Target, DUF6898 domain-containing protein from Alphaproteobacteria: MSDATGSDDGDWEAIIEFRRIGTALQVIAIDPETGREVSMVGDPRLSRHELGRLAAQKLRYVLTKHADQSNG
Starting design, an antibody Fv numbered sequentially along each chain: VH: EVQLQQSGAELARPGASVKLSCKASGYTFTSYPIQWVKQRPGQGLEWIGAILPRADYTRYIQNFKGKATLTADKSSSTAYMQLSSLASEDSAVYYCARLDFGYSGPRMQYWGQGTSVTVSS VL: DIVMTQSPASLSMAIGEKVTIRCITSTDIGTHLNWYQQKPGEPPKLLISETTNLHPGVPSRFSSSGYGTDFVFTIENMLSEDVADYYCLQTRRRDKTFGGGTKLEIK

Computed backbone of the complex, before any changes:
Amino acid sequence: MSDATGSDDGDWEAIIEFRRIGTALQVIAIDPETGREVSMVGDPRLSRHELGRLAAQKLRYVLTKHADQSNG
Amino acid sequence: EVQLQQSGAELARPGASVKLSCKASGYTFTSYPIQWVKQRPGQGLEWIGAILPRADYTRYIQNFKGKATLTADKSSSTAYMQLSSLASEDSAVYYCARLDFGYSGPRMQYWGQGTSVTVSS
Amino acid sequence: DIVMTQSPASLSMAIGEKVTIRCITSTDIGTHLNWYQQKPGEPPKLLISETTNLHPGVPSRFSSSGYGTDFVFTIENMLSEDVADYYCLQTRRRDKTFGGGTKLEIK
């Protein structure tokens, strides 16, 4: 696994925020060490815990993708 | 161009408090955490803590819990560190630095010029 | 908290000699180690991140290697402008810690 996701690889934890936009729920995951964040529209069939986990997973992927780019 | 401009030297008495500032320019202030580092005269670097203005998130190393308080003013793009109950061991130069993240992992690439704090008996 | 033991505390080297500075960590930090240079009256300057990544503008005579708990920083062919204090920094945890520093002087 790439070490690009921040300093706490074993204990990594994102800050999760939920924001209502009209009838939709926006889920935001923020990496507290780097300040990087992602957002997604929440599936209303999923719990907030599940939505937070998915947003955090998306954040980890984005952090890894940017850190491992060899050209750029 | 990214710049961190720190406030001027402080002279304080034991038991007092001082509030140091670190004004950021040249980038989106809320998107990057600010680190704070202490250096006593002739001594090494000591990490104090960090603040992420986007989320009001702070961290402190154990030795500075209760000593240092980090805050940020988003409207002025300024980070602050308050040092309380000043003692002679608090006499030092204090730096702020922006933590960058990317291809080469986390790093403190941009530094302020430092603020000298002198606690006189 | 991760303890960083940096050695030697001071070092005198002649121009052209190889400088070697060691940083030992109390726990496995993978590759998450940075090196900083500090000249008198100046803030620290980033030299190397993630153990081996030379920061742009840093001369190639600077290098570093290691993994886990044992790291080495090297200056090939010491120059007078390399007189400075040098620090390792672990970035494995959000609570960062510096090594104790190495004062490098000309013999």
Nobody has measured binding here: the structures and the outcomes below are both computed by a structure prediction model.

In silico, the heavy Arg54 to Tyr, light Arg92 to Lys variant's affinity declines sharply relative to the running best, which at this point is the starting design. Heavy Arg54 sits in CDR-H2, where it forms salt bridges with target Glu17 and Glu37 and packs against target Ile30. Light Arg92, in CDR-L3, only grazes target Ser7 and Asp8. Neither new side chain is placed with confidence, so there are no new contacts to read. Tyr carries no charge to answer the two glutamates, which may explain part of the loss, but the two changes are not separated. The starting design is kept.

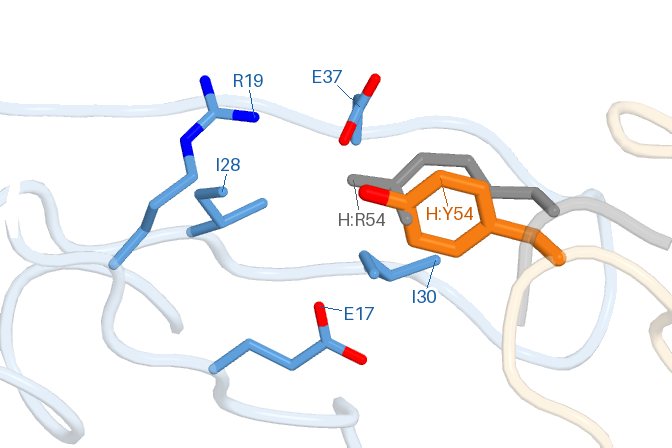
Close-up of heavy Arg54 to Tyr, with the old side chain in gray, the new one in orange and target residues, including Glu17, Ile30 and Glu37, in blue. Here and below, any dashes link polar atoms that lie close in one sampled model; some don't hold up in repeat predictions, and the text doesn't count them.

The heavy Arg54 to His variant is predicted to lose affinity for the target. This is a single change, so the result belongs to position 54 alone. Arg54 starts with its salt bridges to target Glu17 and Glu37 and its packing on target Ile30; the model gives His no reliable placement. His is shorter than Arg and mostly uncharged at neutral pH, so it is probably a weaker partner for two acidic residues. Arg54 stays in the running best.

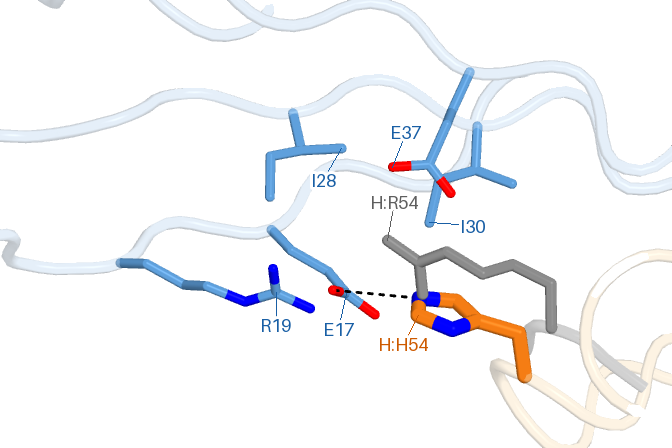
Close-up of heavy Arg54 to His, with target Glu17, Ile30 and Glu37 among the residues drawn.

It seems that the heavy Leu52 to Tyr variant binds the target less strongly than the running best, as far as the model can tell. Leu52 is in CDR-H2 and packs on target Pro32 and Gly35, a small nonpolar patch. The contacts of Tyr52 cannot be read, because the model is unsure of the pose. Tyr is much bulkier than Leu and brings a polar hydroxyl, so a likely reading is that it fits this patch poorly. The running best keeps Leu52.

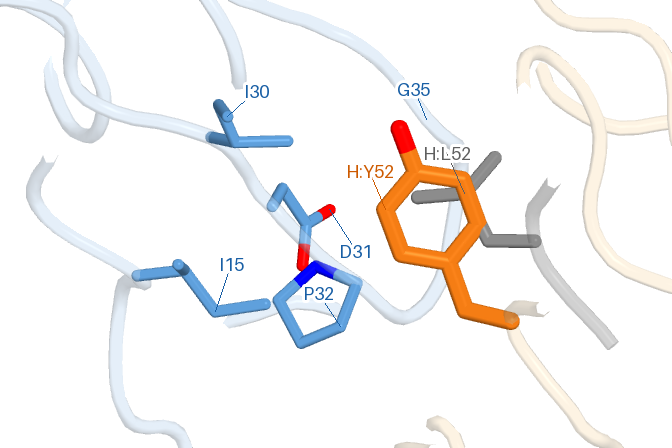
Close-up of heavy Leu52 to Tyr, with target Ile15, Pro32 and Gly35 among the residues drawn.

Following heavy Arg54 to Lys and light Arg94 to Lys, the modelled binder–target complex shows impaired binding. Both changes keep a positive charge. Heavy Arg54 gives up its salt bridges to target Glu17 and Glu37, and light Arg94, in CDR-L3, gives up its packing on target Asp8 and Glu33; neither Lys settles into a dependable position. The result suggests that positive charge alone does not replace Arg at one or both sites, but the pair cannot say which. Both arginines are retained.

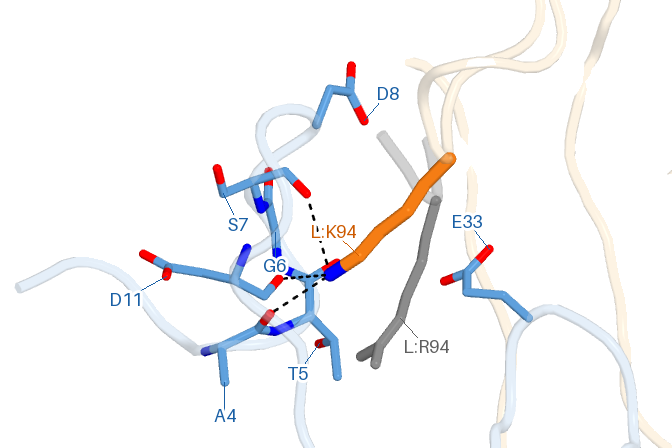
Close-up of light Arg94 to Lys, with target Ser7, Asp8 and Glu33 among the residues drawn.

variant heavy Leu99 to Phe, light Arg93 to Lys -> predicted affinity parity. Heavy Leu99, in CDR-H3, lightly touches target Glu33, and Phe99 does the same. Light Arg93, in CDR-L3, has only a marginal contact with target Asp8, while Lys93 packs on it more fully. Each change preserves the character of the side chain, nonpolar in one case and positively charged in the other, which probably accounts for the small effect. The candidate is not carried forward, so Leu99 and Arg93 remain.

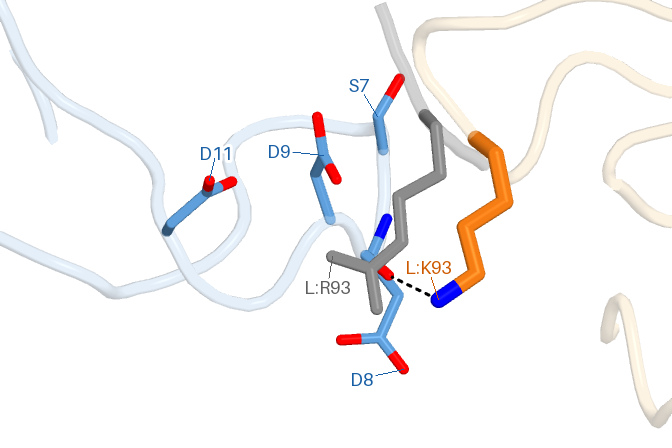
Close-up of light Arg93 to Lys, with target Ser7, Asp8, Asp9 and Asp11 drawn.

If we introduce heavy Arg54 to Leu and light Arg94 to Pro, what we will see in the model is much looser binding. The old residues cover acidic parts of the target: heavy Arg54 bridges Glu17 and Glu37, and light Arg94 packs on Asp8 and Glu33. The new pair has no trustworthy modelled contacts. Leu and Pro are both uncharged, so the acidic residues plausibly lose their partners at two places at once. How much each change costs is not resolved. The running best is unchanged.

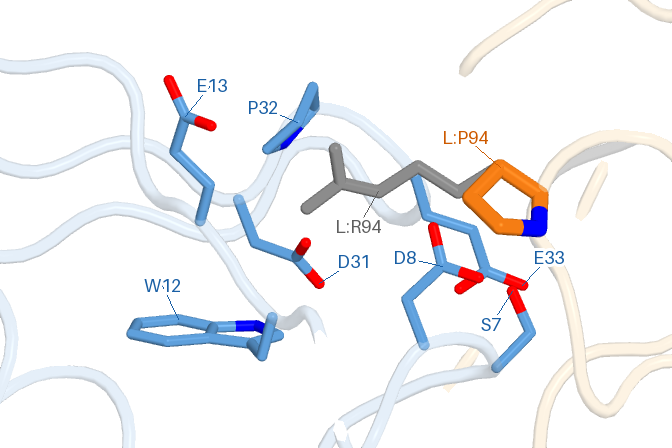
Close-up of light Arg94 to Pro, laid onto the earlier design's pose, with target Asp8, Asp31 and Glu33 among the residues drawn.

In silico, the heavy Leu52 to Asp, light Arg94 to Leu variant's affinity declines strongly relative to the running best. Leu52 loses its packing on target Pro32 and Gly35, and light Arg94 its packing on target Asp8 and Glu33. The replacement contacts are too uncertain to describe. The pair puts a negative charge where the target offers a nonpolar patch, and a nonpolar side chain where the target is acidic, so a mismatch at either site could contribute. Both original residues stay.

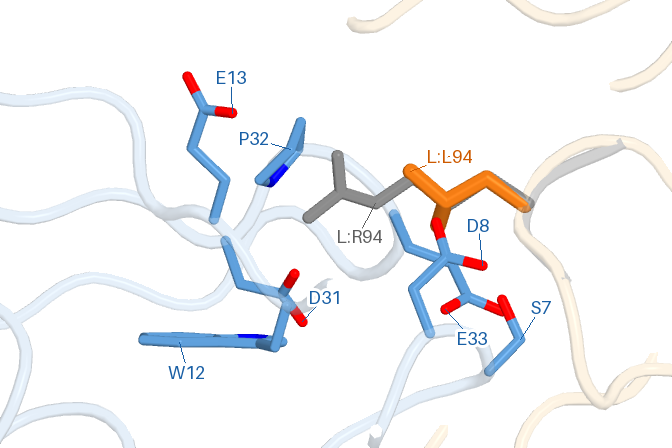
Close-up of light Arg94 to Leu, laid onto the earlier design's pose, with target Asp8, Asp31 and Glu33 among the residues drawn.

The heavy Arg54 to Phe, light Arg93 to Gln variant is predicted to lose a great deal of affinity for the target. Heavy Arg54 again stands between target Glu17 and Glu37, with target Ile30 beside it. Light Arg93 makes only slight contact with target Asp8. The model commits to no position for Phe54 or Gln93. Phe could in principle suit Ile30, but it cannot pair with the glutamates, and that is the likelier source of trouble. Light 93 changes too, so the inference is partial. Neither change is kept.

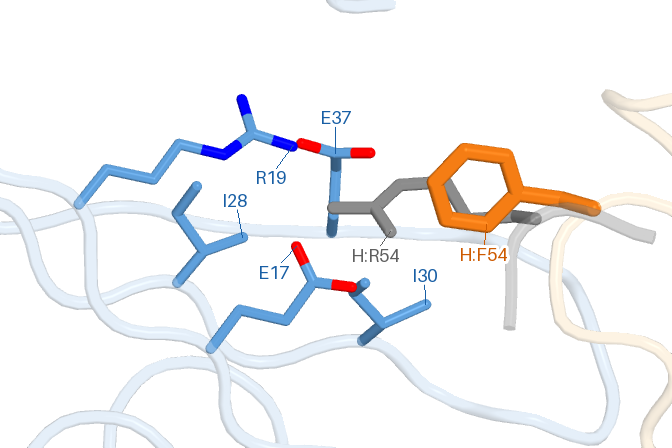
Close-up of heavy Arg54 to Phe, with target Glu17, Ile30 and Glu37 among the residues drawn.

It seems that the light His32 to Lys variant binds the target more strongly than the running best, by the model's estimate. Position 32 is in CDR-L1. His32 scarcely meets target Gly6, whereas Lys32 packs on it, perhaps because its side chain is longer. Contacts also appear away from the change: the backbone of heavy Ser31 hydrogen-bonds to target Asn71, and heavy Ser31 and Tyr32 both pack on that residue. As a single change, this gain can be assigned to position 32, though not to any one contact. Light Lys32 joins the running best.

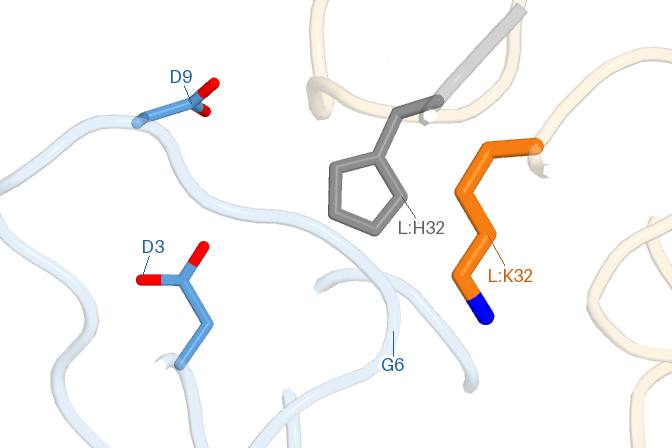
Close-up of light His32 to Lys, with target Asp3, Gly6 and Asp9 drawn.

Following heavy Ala55 to Val and light Arg92 to Tyr, the modelled complex shows improved binding. In CDR-H2, Ala55 hardly reaches target Ile15, while Val55 packs on it. In CDR-L3, Arg92 has a salt bridge and a backbone-to-backbone hydrogen bond with target Asp8; Tyr92 retains only a light touch there. Heavy Ser31 also stops packing on target Asn71, and heavy Arg107 loses a salt bridge with target Asp68. The added nonpolar bulk of Val against Ile15 is a plausible benefit, but the pair does not isolate it. Both changes are carried forward.

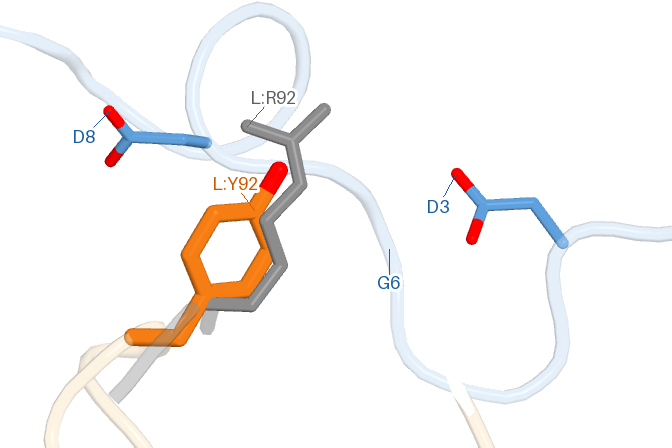
Close-up of light Arg92 to Tyr, with target Asp3, Gly6 and Asp8 drawn.

variant heavy Leu52 to Ser, heavy Tyr103 to Leu -> predicted affinity large loss. Leu52 packs on target Pro32 and Gly35 in the running best, and Tyr103, in CDR-H3, packs on target Ser70. With both replaced, the model no longer offers contacts that can be relied on. Ser is smaller and more polar than Leu, so it probably covers the nonpolar patch less well. What Leu103 contributes cannot be separated from this. Leu52 and Tyr103 stay.

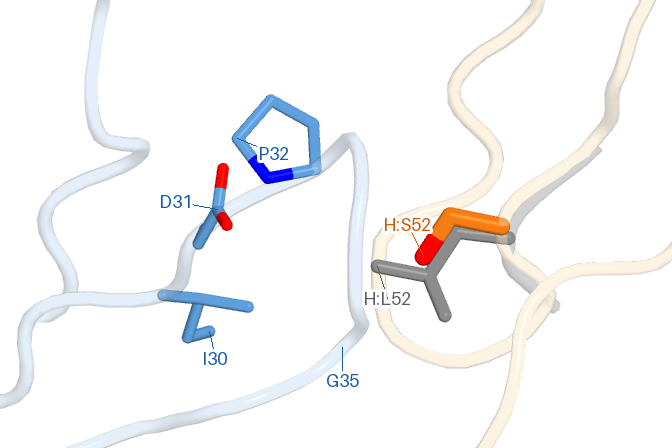
Close-up of heavy Leu52 to Ser, laid onto the earlier design's pose, with target Ile30, Asp31, Pro32 and Gly35 drawn.

If we introduce heavy Pro106 to Ile and heavy Met108 to Ile, what we will see in the model is tighter binding. Both positions are in CDR-H3. Pro106 just brushes target Glu33, while Ile106 packs on target Glu33 and Thr34. Position 108 has no steady target contact before or after. Nearby, heavy Phe101 now packs on target His66, and heavy Tyr103 packs on target Gln69 and gains a backbone-to-backbone hydrogen bond with target Ser70. Ile106 probably helps through its larger contact, though an indirect effect of Ile108 is possible. Both changes enter the running best.

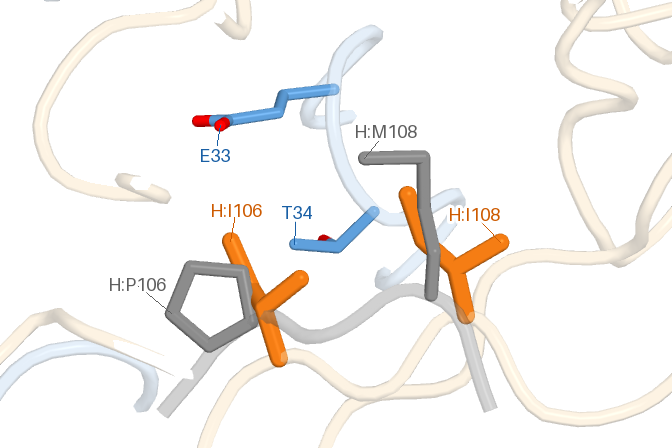
Close-up of heavy Pro106 to Ile and heavy Met108 to Ile, with target Glu33 and Thr34 drawn.

In silico, the heavy Pro33 to Phe variant's affinity declines markedly relative to the running best. In CDR-H1, Pro33 packs on target Thr34; Phe33 packs on Thr34 and also on target Pro32 and Gly35. The pose shifts, however. Heavy Leu52 loses its packing on Pro32, heavy Arg54 its salt bridge with target Glu17, and heavy Tyr103 its packing on target Gln69. New contacts include a salt bridge from light Arg94 to target Glu33. The larger Phe may crowd its neighbors, so more local contact does not mean a better complex. Pro33 remains.

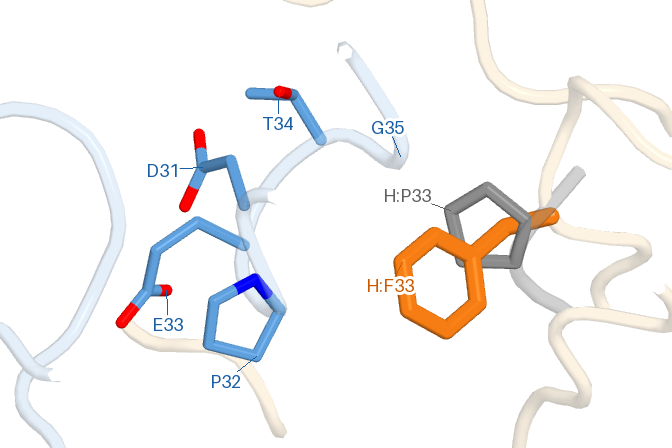
Close-up of heavy Pro33 to Phe, with target Asp31, Pro32, Glu33, Thr34 and Gly35 drawn.

The heavy Tyr57 to Val, heavy Tyr103 to Trp variant is predicted to keep the affinity of the running best. At position 57, in CDR-H2, both Tyr and Val pack on target Ile15 and Pro32. At 103, both Tyr and Trp pack on target Gln69, but the hydrogen bonds from the Tyr103 backbone to target Ser70 disappear. Heavy Arg59 gains a salt bridge with target Asp11. Preserved nonpolar contact at 57 and an aromatic ring at 103 may explain the level result. The running best is left as it is.

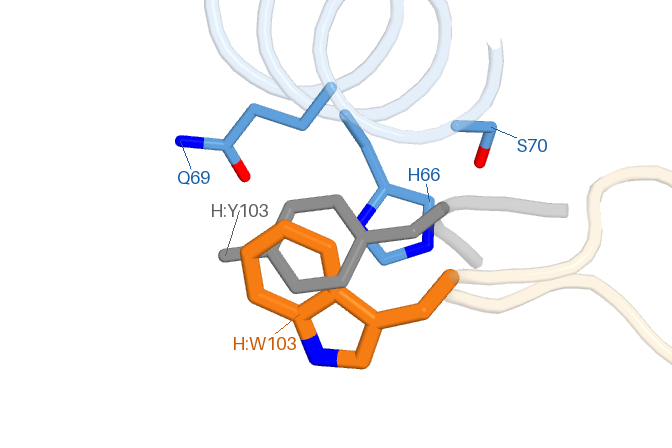
Close-up of heavy Tyr103 to Trp, with target His66, Gln69 and Ser70 drawn.

It seems that the heavy Leu99 to Gln, light Tyr92 to Asn variant binds the target less strongly than the running best, again as modelled. Leu99 packs on target Thr34; the side chain of Gln99 instead hydrogen-bonds to the backbone of target Glu33. Light Tyr92 packs on target Ser7, while Asn92 has no lasting contact. The smaller Asn probably gives up useful surface, and the new hydrogen bond does not make up for the combined cost. The share of each change is unknown. Leu99 and Tyr92 are retained.

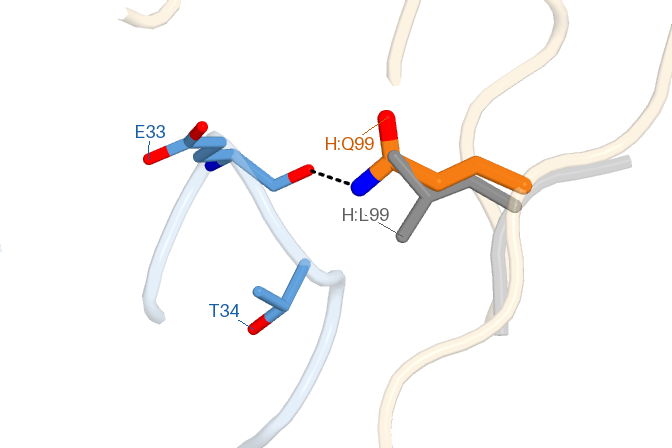
Close-up of heavy Leu99 to Gln, with target Glu33 and Thr34 drawn.

Following heavy Tyr57 to Arg and heavy Arg59 to Lys, the modelled complex shows essentially unchanged binding. Arg57 still packs on target Ile15 and Pro32, as Tyr57 does, and adds a salt bridge with target Glu13. Position 59, also in CDR-H2, has no steady target contact with either residue. Meanwhile the backbone of heavy Tyr103 loses its hydrogen bonds to target Ser70. The new charge pair and that loss may roughly cancel. The candidate does not replace the running best.

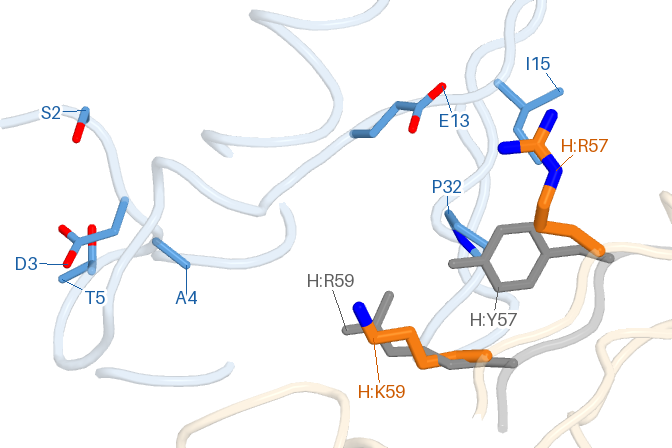
Close-up of heavy Tyr57 to Arg and heavy Arg59 to Lys, with target Glu13, Ile15 and Pro32 among the residues drawn.

variant heavy Pro33 to Thr, heavy Tyr103 to Lys -> predicted affinity parity. Pro33 packs on target Thr34, while Thr33 packs on target Glu33 and its side chain hydrogen-bonds to that residue's backbone. Tyr103 leaves target Gln69 and Ser70, and Lys103 packs on target Asp68 instead. The pose shifts, light Tyr92 now packs on target Asp8, and heavy Phe101 loses target His66. Contacts are exchanged rather than simply added, which fits a level outcome. Pro33 and Tyr103 stay in place.

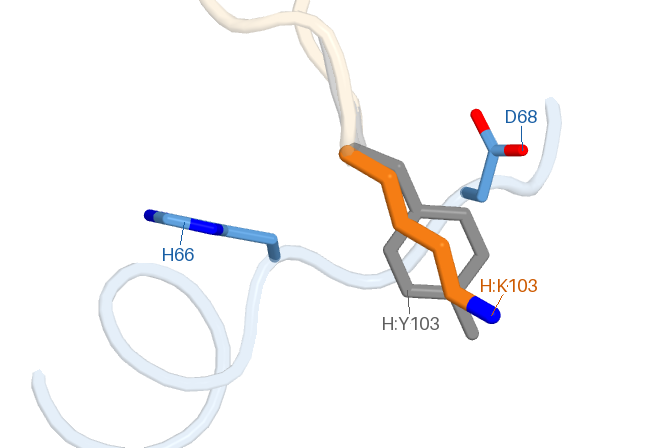
Close-up of heavy Tyr103 to Lys, with the old binder laid onto the new pose and target His66 and Asp68 drawn.

The overall best is therefore the candidate with heavy Pro106 to Ile and Met108 to Ile, built on light His32 to Lys, heavy Ala55 to Val and light Arg92 to Tyr. It is predicted to bind far better than the starting design, with moderate confidence in its modelled interface.

Final design: VH: EVQLQQSGAELARPGASVKLSCKASGYTFTSYPIQWVKQRPGQGLEWIGAILPRVDYTRYIQNFKGKATLTADKSSSTAYMQLSSLASEDSAVYYCARLDFGYSGIRIQYWGQGTSVTVSS VL: DIVMTQSPASLSMAIGEKVTIRCITSTDIGTKLNWYQQKPGEPPKLLISETTNLHPGVPSRFSSSGYGTDFVFTIENMLSEDVADYYCLQTYRRDKTFGGGTKLEIK

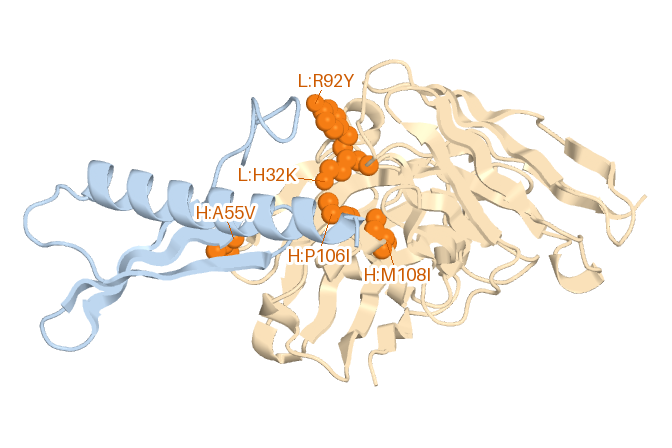
The whole final complex, with the target in pale blue, the binder in pale orange and the side chains that differ from the start as orange spheres.

What this target wants, as far as the predictions go, is a binder that answers its acidic residues with well-placed positive charge and covers its small nonpolar patches snugly. Heavy 54 is the clearest case: Arg bridges target Glu17 and Glu37, and every replacement tried there scores worse. Only His is tested alone, and Lys fails alongside a second change, so charge by itself may not suffice. Light Arg94 ends with a salt bridge to target Asp31 and a side-chain hydrogen bond to the backbone of target Glu13. All its replacements come in losing pairs, so keeping it is sensible but not proven. Light Lys96, which bridges target Glu33, is never varied.

Heavy 52 favors Leu against target Pro32 and Gly35; the bulkier Tyr loses alone, and polar Asp and Ser lose in pairs. Heavy 55 and 106 appear to favor branched nonpolar side chains, Val near target Ile15 and Ile near target Glu33 and Thr34, although both gains come from paired changes. Light 32 favors Lys over His, the one gain from a single change. Light Tyr92 belongs to an improved pair, and Asn there to a weaker one.

Some sites look forgiving. Heavy 57 accepts Val or Arg, and heavy 103 accepts Trp or Lys, each within a pair that holds level. Heavy 33 tolerates Thr in such a pair but not the bulky Phe. The predictions favor avoiding uncharged residues at heavy 54, polar or oversized ones at heavy 52, and any extra contact bought by shifting the whole pose.